Designing a minibinder for a Pseudomonas PilZ domain

The surface covered by the binder in this study was a patch of short strands and neighboring loops on a PilZ domain-containing protein from Pseudomonas. It mixed greasy and aromatic side chains with polar and charged ones. The binder was a 76-residue miniprotein with a helix and several strands.

The target sequence was: MGQLDQQYSEKRDFIRMTVDAEVTATARGQRIQATCHDLSGNGIQLRAKCDWALGEKVEVHLPSHSQELADYNAMTEVVRVEELPDGYRILGLSVIRP

The starting binder was: HNVKVSAKYDKNKKELKIYIYMFGLSDSILRTNAVLLALYVLKGKEELKKEFGIKEVQFKAEVKNGELTVIITFIQ

Here is the predicted structure of the unmutated complex.
């Protein structure tokens, strides 16, 4: 029954990460360093000093520096913004698929 | 290179665990690879759930003492 359950029934998949990783994010030709420490569903959550808003297209790059694992590159869209002090934001990014 | 991968299947619990160990790299690189591995798991999980009856995917990662340890659990 699809009542107003806020989609909490999908919490069986579980990712626990205790690490903070630096990620390169690019939007409107502006390249910044951001921190990722939370992933959920098919989304990426970044913390960065930026003014990017809902609907912004953000390219995300994570270098593996490893021959065993390719670099991660994805085009994303900002679907959630939370303002933090000192010009920081938490951006919820949704990965764009064809 | 400084990556080791192993796998273990528990027939009683119907769990497949993938263990990934990475070492000999800076903490910054290890942390980036933890996120990268999580992103790859997320990218592939829905297809695996559809094709193989996977009900849950769990991902744990930790960087300690110059080592990244990752455990990916697929529960059927």
């Amino acid at each position: 029954m699809g009542q107003l359950d806020q989609q909490y029934s999908e919490k069986r998949d579980f990712i626990r990460m205790t690490v903070d990783a630096e990620v390169t994010a690019t939007a409107r030709g502006q390249r910044i360093q951001a921190t990722c420490h939370d992933l959920s569903g098919n989304g990426i959550q970044l913390r960065a000093k930026c003014d990017w808003a809902l609907g912004e297209k953000v390219e995300v790059h994570l270098p593996s520096h490893s021959q065993e694992l390719a670099d991660y590159n994805a085009m994303t869209e900002v679907v959630r913004v939370e303002e933090l002090p000192d010009g920081y934001r938490i951006l919820g990014l949704s990965v764009i698929r064809p | 290179h400084n990556v080791k991968v192993s796998a273990k299947y528990d027939k009683n619990k119907k769990e497949l665990k993938i263990y990934i160990y990475m070492f000999g790299l800076s903490d910054s690189i290890l942390r980036t690879n933890a996120v990268l591995l999580a992103l790859y798991v997320l990218k592939g999980k829905e297809e695996l759930k559809k094709e193989f009856g996977i009900k849950e995917v769990q991902f744990k990662a930790e960087v300690k003492n110059g080592e990244l340890t990752v455990i990916i659990t697929f529960i059927q």

Every complex described here was a computer model, and every binding outcome a prediction drawn from such models, with nothing measured. In each round, a script made one or more mutations in the best binder so far, called the template, and the variant was compared with it. At the outset, the model could not place the binder on the target with confidence, so no binder residue had contacts that could be trusted.

Round 1 tried T32K, replacing a small polar residue in the binder's helix with a long, positively charged one. The variant underperformed the template in silico. Its placement was still uncertain, so no contact could explain the loss.

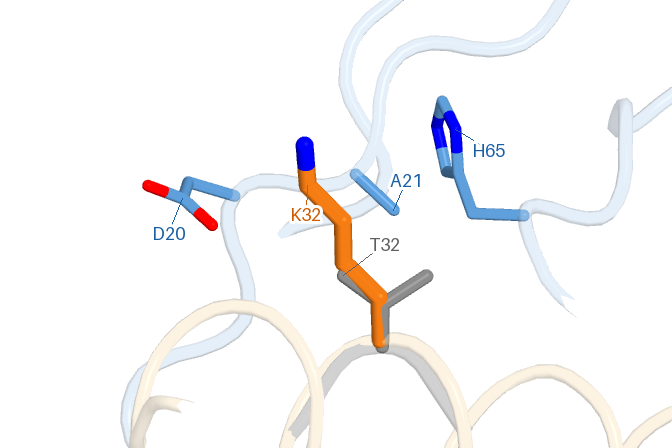
T32K near target D20, A21 and H65, with the old binder laid onto the new pose; in the close-ups, old side chains are gray, new ones orange and target residues blue. Here and below, any dashes link polar atoms that lie close in one sampled model; the description keeps to bonds found in a majority of the models.

Round 2 combined R31W and L36K in the helix with K60E in the third strand, none of which had known partners. The predicted effect was negative. A charge had been removed, another added and a third reversed, and without a dependable complex their effects could not be separated.

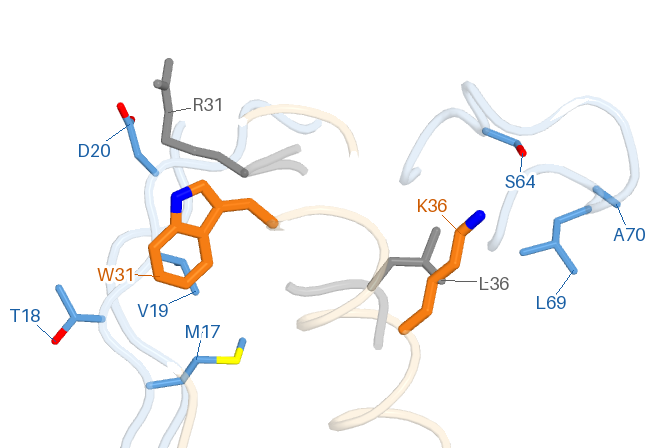
L36K and R31W, with target M17, V19, D20, S64 and L69.

Round 3 enlarged two nonpolar residues, through L42F in the helix and A61L in the third strand. By the model, this binder was less likely to bind. The extra hydrophobic bulk brought it no closer to a settled position.

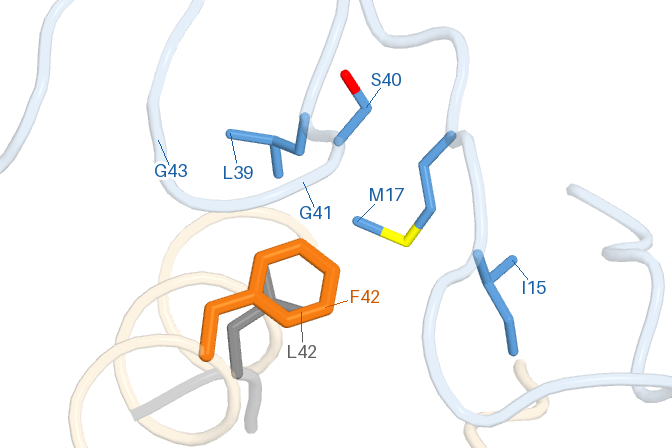
L42F, with target I15, M17 and L39.

Round 4 made one helix position polar and another greasy, with L39N and K43L. The pair was predicted to impair binding. Again, there were no reliable contacts to interpret.

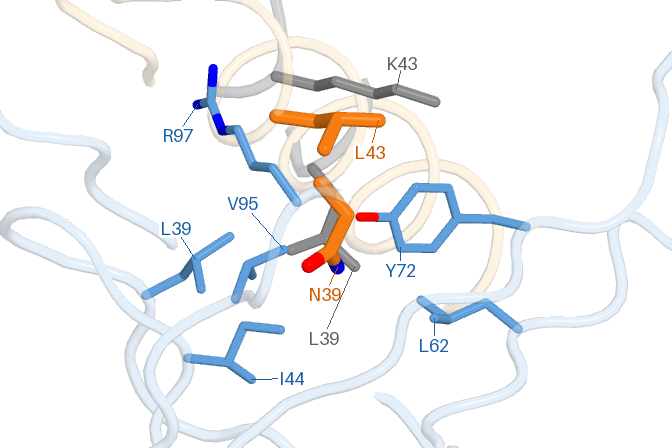
L39N and K43L, with target L39, I44, L62 and Y72.

Round 5 tested Q58V, putting valine, a residue well suited to strands, into the third strand. Predicted binding was essentially unchanged. The placement remained unresolved, and the starting design stayed as the template.

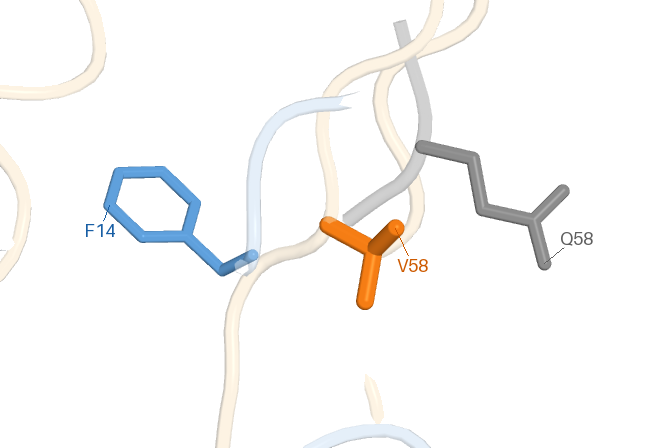
Q58V, with target F14.

Round 6 introduced N33K and A38F, a positive charge and an aromatic ring, into the helix. Together they were predicted to weaken binding. The model was too unsure of the complex to show why.

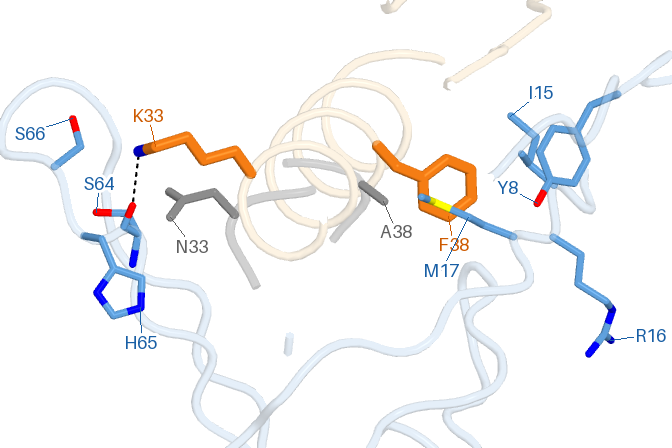
A38F and N33K, with target I15, M17, S64 and H65.

Round 7 made E56Q and V57T in the third strand, removing a charge and adding a hydroxyl with little change of shape. The variant performed about as well as the template in silico. It, too, lacked a clear docking position and was set aside.

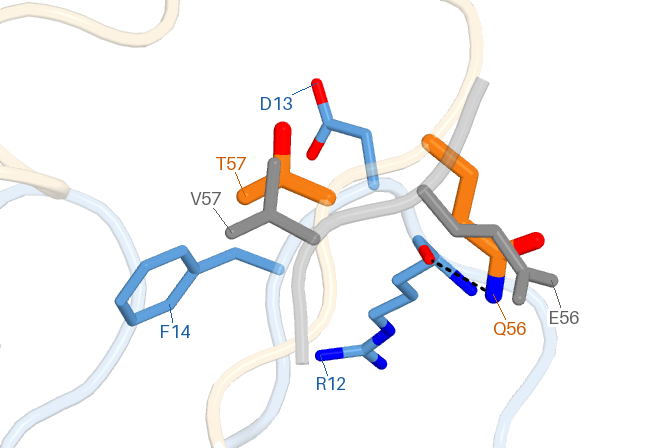
E56Q and V57T, with target R12, D13 and F14.

Round 8 tried Y40W, exchanging a helix tyrosine of unknown contacts for the larger tryptophan. This binder outperformed the template in silico. The model now placed it with confidence, with W40 resting against target Y72. The broad indole ring may have helped the helix settle on that aromatic side chain, though there was no trustworthy earlier complex to compare it with. Y40W was carried forward.

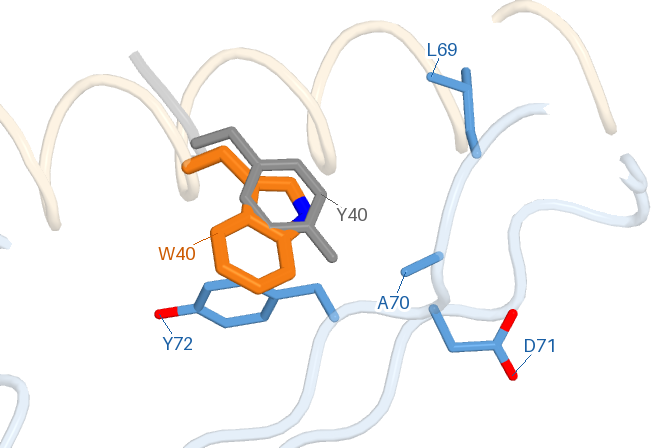
Y40W, with target L69, A70, D71 and Y72.

Round 9 combined S28K, L36I and Q58E. In the binder's helix, S28 had no lasting contact with the target, while L36 lay against target L62, S64, D71 and Y72. In the strand, Q58 only grazed target F14. The predicted effect was strongly positive, and all three mutations entered the template.

The new K28 formed a salt bridge with target E22. I36 kept target L62, S64 and Y72 but traded D71 for the greasier L69, and E58 still just brushed target F14. Nearby, binder T32 gained target A21, N33 gained L69, and N2 made a backbone hydrogen bond to E68, while binder R31, T32 and V35 let go of target V19, P63 and C36, respectively. A new charge pair and a better hydrophobic fit were both plausible causes, but no mutation was tested alone.

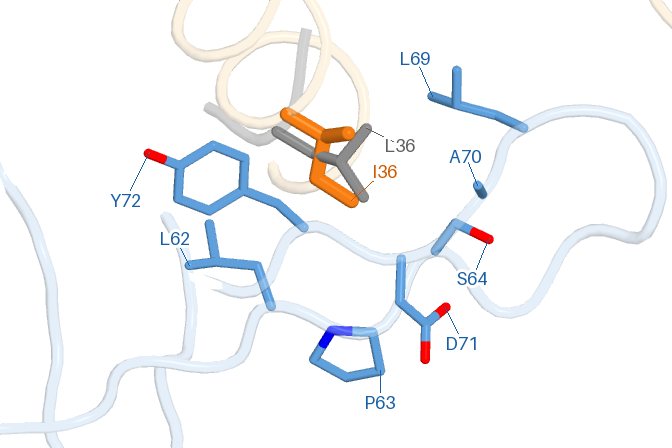
L36I, with target L62, S64, L69, D71 and Y72.

Round 10 tested F59L. Binder F59, in the third strand, made backbone hydrogen bonds with target F14 and R16 and packed against F14, I15 and M17. By the model, the variant was far less likely to bind. Leucine preserved the backbone pairing but no longer reached target M17. Binder A38 picked up target I15, and the bond from binder N2 to target E68 disappeared. Strand pairing alone was apparently not enough, and the phenyl ring probably filled space that leucine could not.

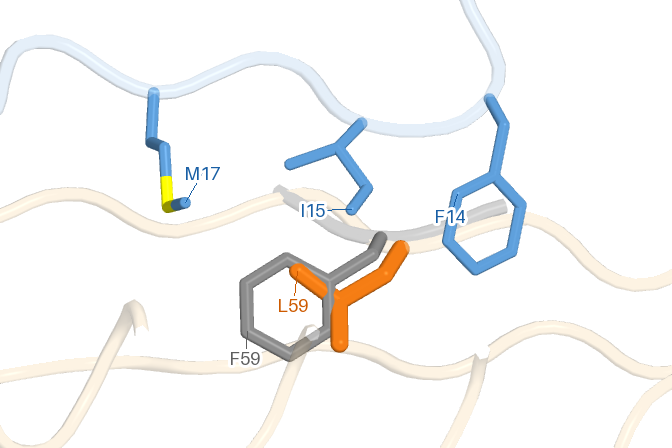
F59L, with target F14, I15 and M17.

Round 11 paired I29E with W40Y. Binder I29 had been touching target H65, and W40 target Y72. The combination was predicted to weaken binding. E29 still met target H65, now joined by binder L25. Y40 lay against target L69 and Y72 and hydrogen-bonded to the backbone of A70 and D71. However, binder H1 and N2 lost their bonds to target E68, and binder R31 left target D20. Richer contacts at one position had not made a better design, and this round alone could not say which mutation was responsible.

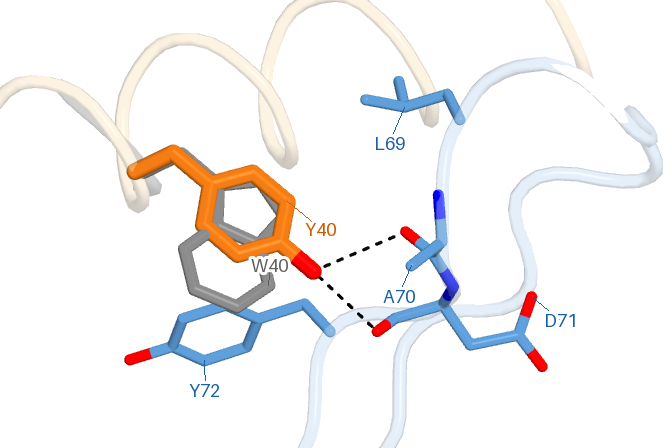
W40Y, with target L69, A70, D71 and Y72.

Round 12 tried N33D. In the helix, N33 hydrogen-bonded to the backbone of target S64 and packed on S64 and L69. The mutation was predicted to impair binding severely. D33 still touched target L69 and bonded to S64, but no longer through that residue's backbone. Binder H1 and N2 also released target E68, and T32 lost A21. Aspartate has nearly the shape of asparagine, but it cannot donate a side-chain hydrogen bond, and its charge is costly to bury. Either difference could have unsettled the hold on this target loop.

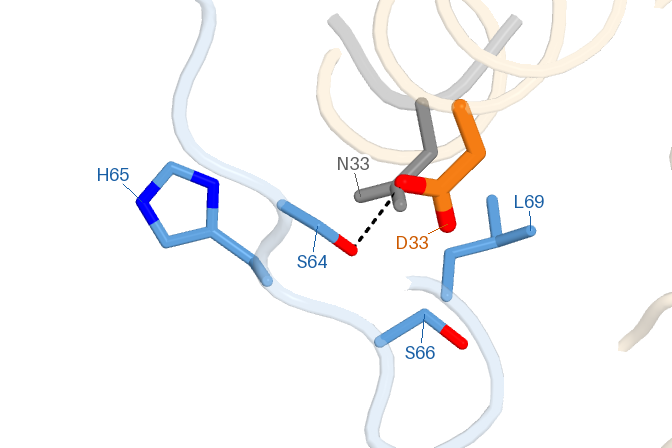
N33D, with target S64, H65, S66 and L69.

Round 13 made I36E and I75M. Binder I36 nestled among target L62, S64, L69 and Y72, whereas I75, in the fourth strand, had no persistent partner on the target. The variant underperformed by a wide margin in silico. The model could no longer dock it with confidence. Forcing a carboxylate into a mostly greasy site was the likelier cause, though a contribution from I75M could not be excluded.

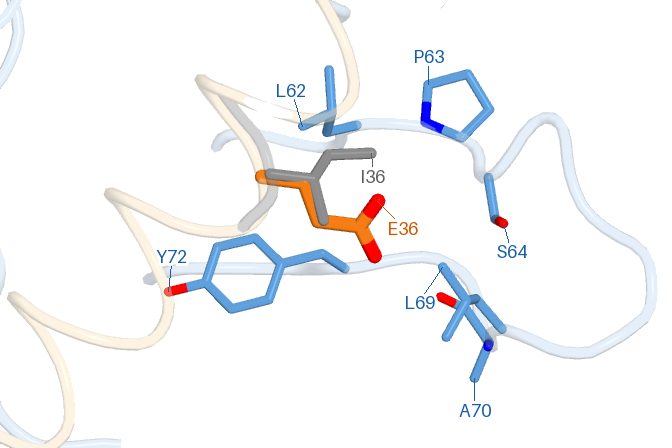
I36E, with target L62, S64, L69 and Y72.

Round 14 took I29E by itself, again replacing the isoleucine that leaned on target H65. The predicted effect was negative. As in round 11, binder E29 and L25 both touched target H65, while binder H1 and N2 lost target E68. Glutamate at this position was therefore enough to cause a predicted loss without W40Y. Perhaps a nonpolar side chain sat better against the histidine, or the added charge was unwelcome near a loop that already carried acidic residues.

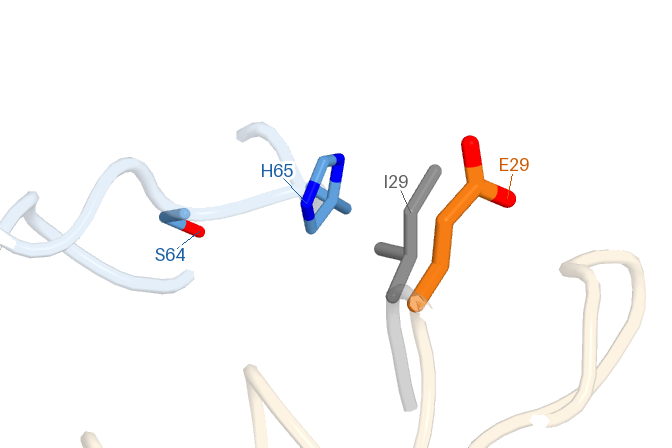
I29E, with target S64 and H65.

Round 15 combined L37I with W40Y, at helix positions that contacted target L69 and Y72, respectively. The model found the variant about as likely to bind as the template, which was retained. I37 stayed on target L69, and Y40 stayed on Y72 while adding a hydrogen bond to the backbone of D71. Binder N2 lost its bond to target E68. Both conservative swaps seemed to be tolerated, although opposing effects might have canceled.

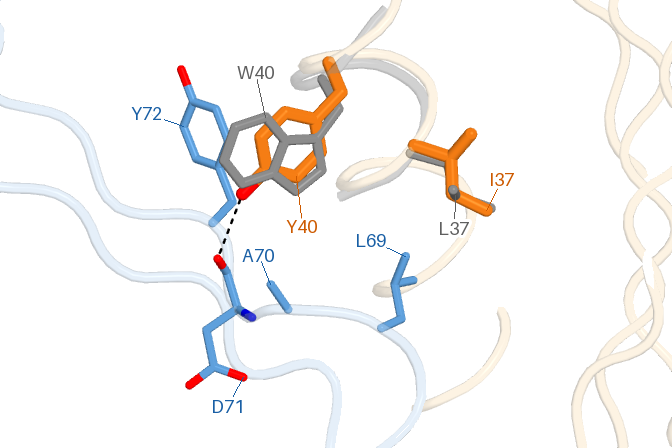
W40Y and L37I, with target L69, A70, D71 and Y72.

Round 16 tested A38L and L42I in the helix. Binder A38 made only glancing contact with target I15, M17 and L39, and L42 packed on target F14. The pair was predicted to weaken binding greatly. L38 pressed against target Y8, M17 and L39, I42 had no stable contact, and the whole binder shifted. It gained contacts with target L4, Q6 and Y8, but binder F59 lost its backbone pairing with target F14, H1 lost E68, and R31 lost D20. Leucine may have been too large for the space that alanine occupied, or isoleucine the wrong shape to reach target F14.

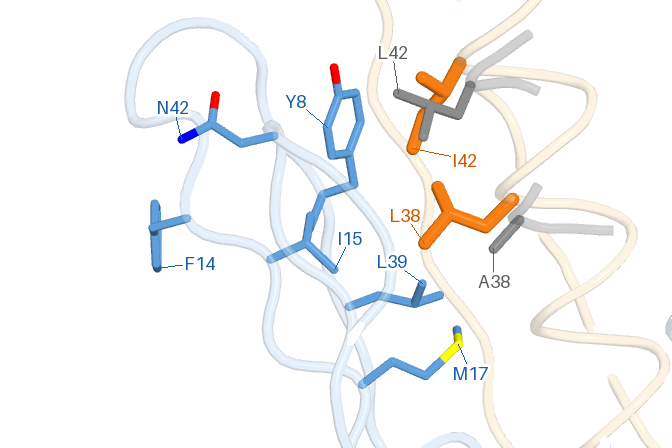
A38L and L42I, with target Y8, F14, I15, M17 and L39.

Round 17 joined W40Y to K43R. Binder W40 had rested on target Y72, and K43, a turn further along the helix, had made no consistent contact. This pair was predicted to improve binding, and both mutations went into the template.

Y40 packed on target L69 and Y72 and hydrogen-bonded to the backbone of A70 and D71. R43 also lay against target Y72 and bonded to the backbone of N73. The link from binder N2 to target E68 was lost, so it was evidently dispensable. Arginine's flat guanidinium group can both cover a ring and donate hydrogen bonds, which probably suited this spot. Since W40Y had brought no gain in its other pairings, K43R was the more likely contributor, but it was never tried alone.

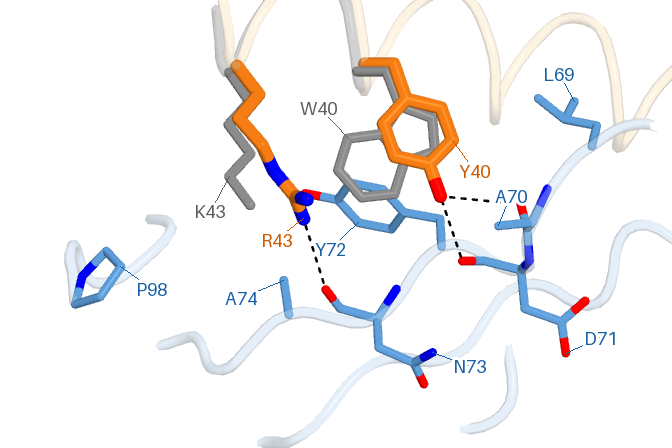
W40Y and K43R, with target L69, A70, D71, Y72 and N73.

Round 18 made I36Y and F59W. Binder I36 sat among target L62, S64, L69 and Y72, while F59 paired with the backbone of target F14 and R16 and covered F14, I15 and M17. The predicted effect was strongly negative. No reliable placement survived. Both replacements were larger than the originals, so crowding at either site, or both, was a reasonable explanation.

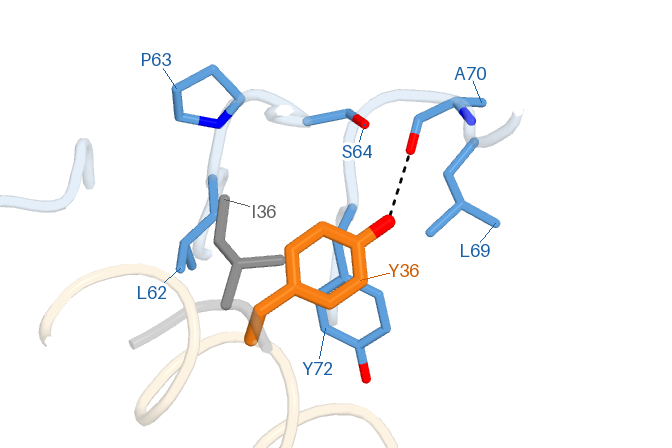
I36Y, with target L62, S64, L69 and Y72.

Round 19 combined I29N with V35D. Binder I29 touched target H65, and V35 was surrounded by target M17, V19, A21, L39 and L62. The model judged this variant much less likely to bind. Once more, it lost any definite position on the target. Burying aspartate in a wholly nonpolar pocket was the obvious suspect, although I29N also removed a hydrophobic side chain from the interface.

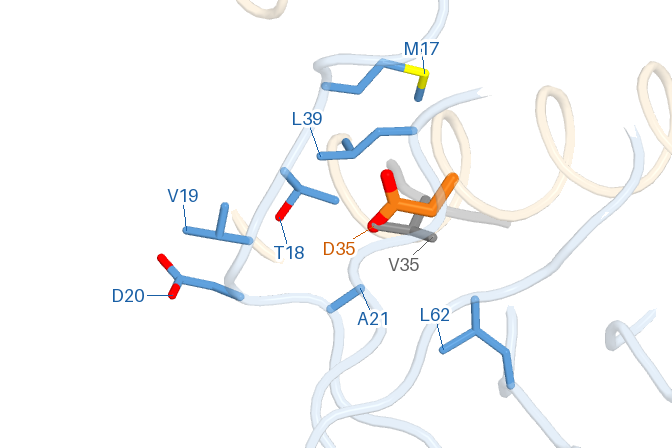
V35D, with target M17, V19, A21, L39 and L62.

The best design was the template from round 17: HNVKVSAKYDKNKKELKIYIYMFGLSDKILRTNAVILALYVLRGKEELKKEFGIKEVEFKAEVKNGELTVIITFIQ

It differed from the start by S28K, L36I, K43R and Q58E, with position 40 having returned to tyrosine. It far outperformed the starting binder in silico, and the model was confident of its interface.

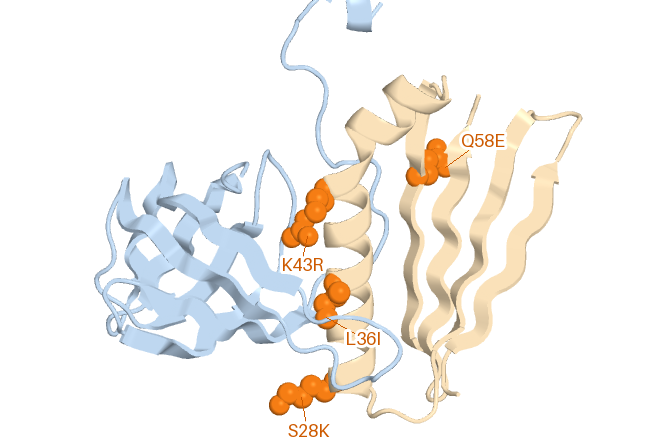
The whole final complex, with the target in pale blue, the binder in pale orange and the side chains that differ from the start as orange spheres.

Taken together, the predictions favored a helix with a medium-sized hydrophobic center. Binder V35 filled the pocket around target M17, V19 and A21, and I36 fitted among target L62, L69 and Y72. Binder L39, changed only before any placement was reliable, lay beside them on target L39, I44, L62 and Y72. Alongside the helix, the third strand paired with target F14 and R16 through the backbones of binder F59 and A61, and phenylalanine was preferred at position 59.

Around that center, the models favored an aromatic residue at binder position 40 against target Y72, with tyrosine and arginine at positions 40 and 43 also bonding to the target backbone. They favored asparagine at binder position 33 for the backbone of target S64, and isoleucine at 29 for target H65. The best design also offered positive charges, K28 and R31, to target E22 and D20.

The predictions argued against acidic residues at binder positions 29 and 33 and against shrinking F59 to leucine. With less certainty, because the mutations came in groups, they also argued against charges at 35 or 36, larger side chains at 36, 38 or 59, and replacing the leucine at 42.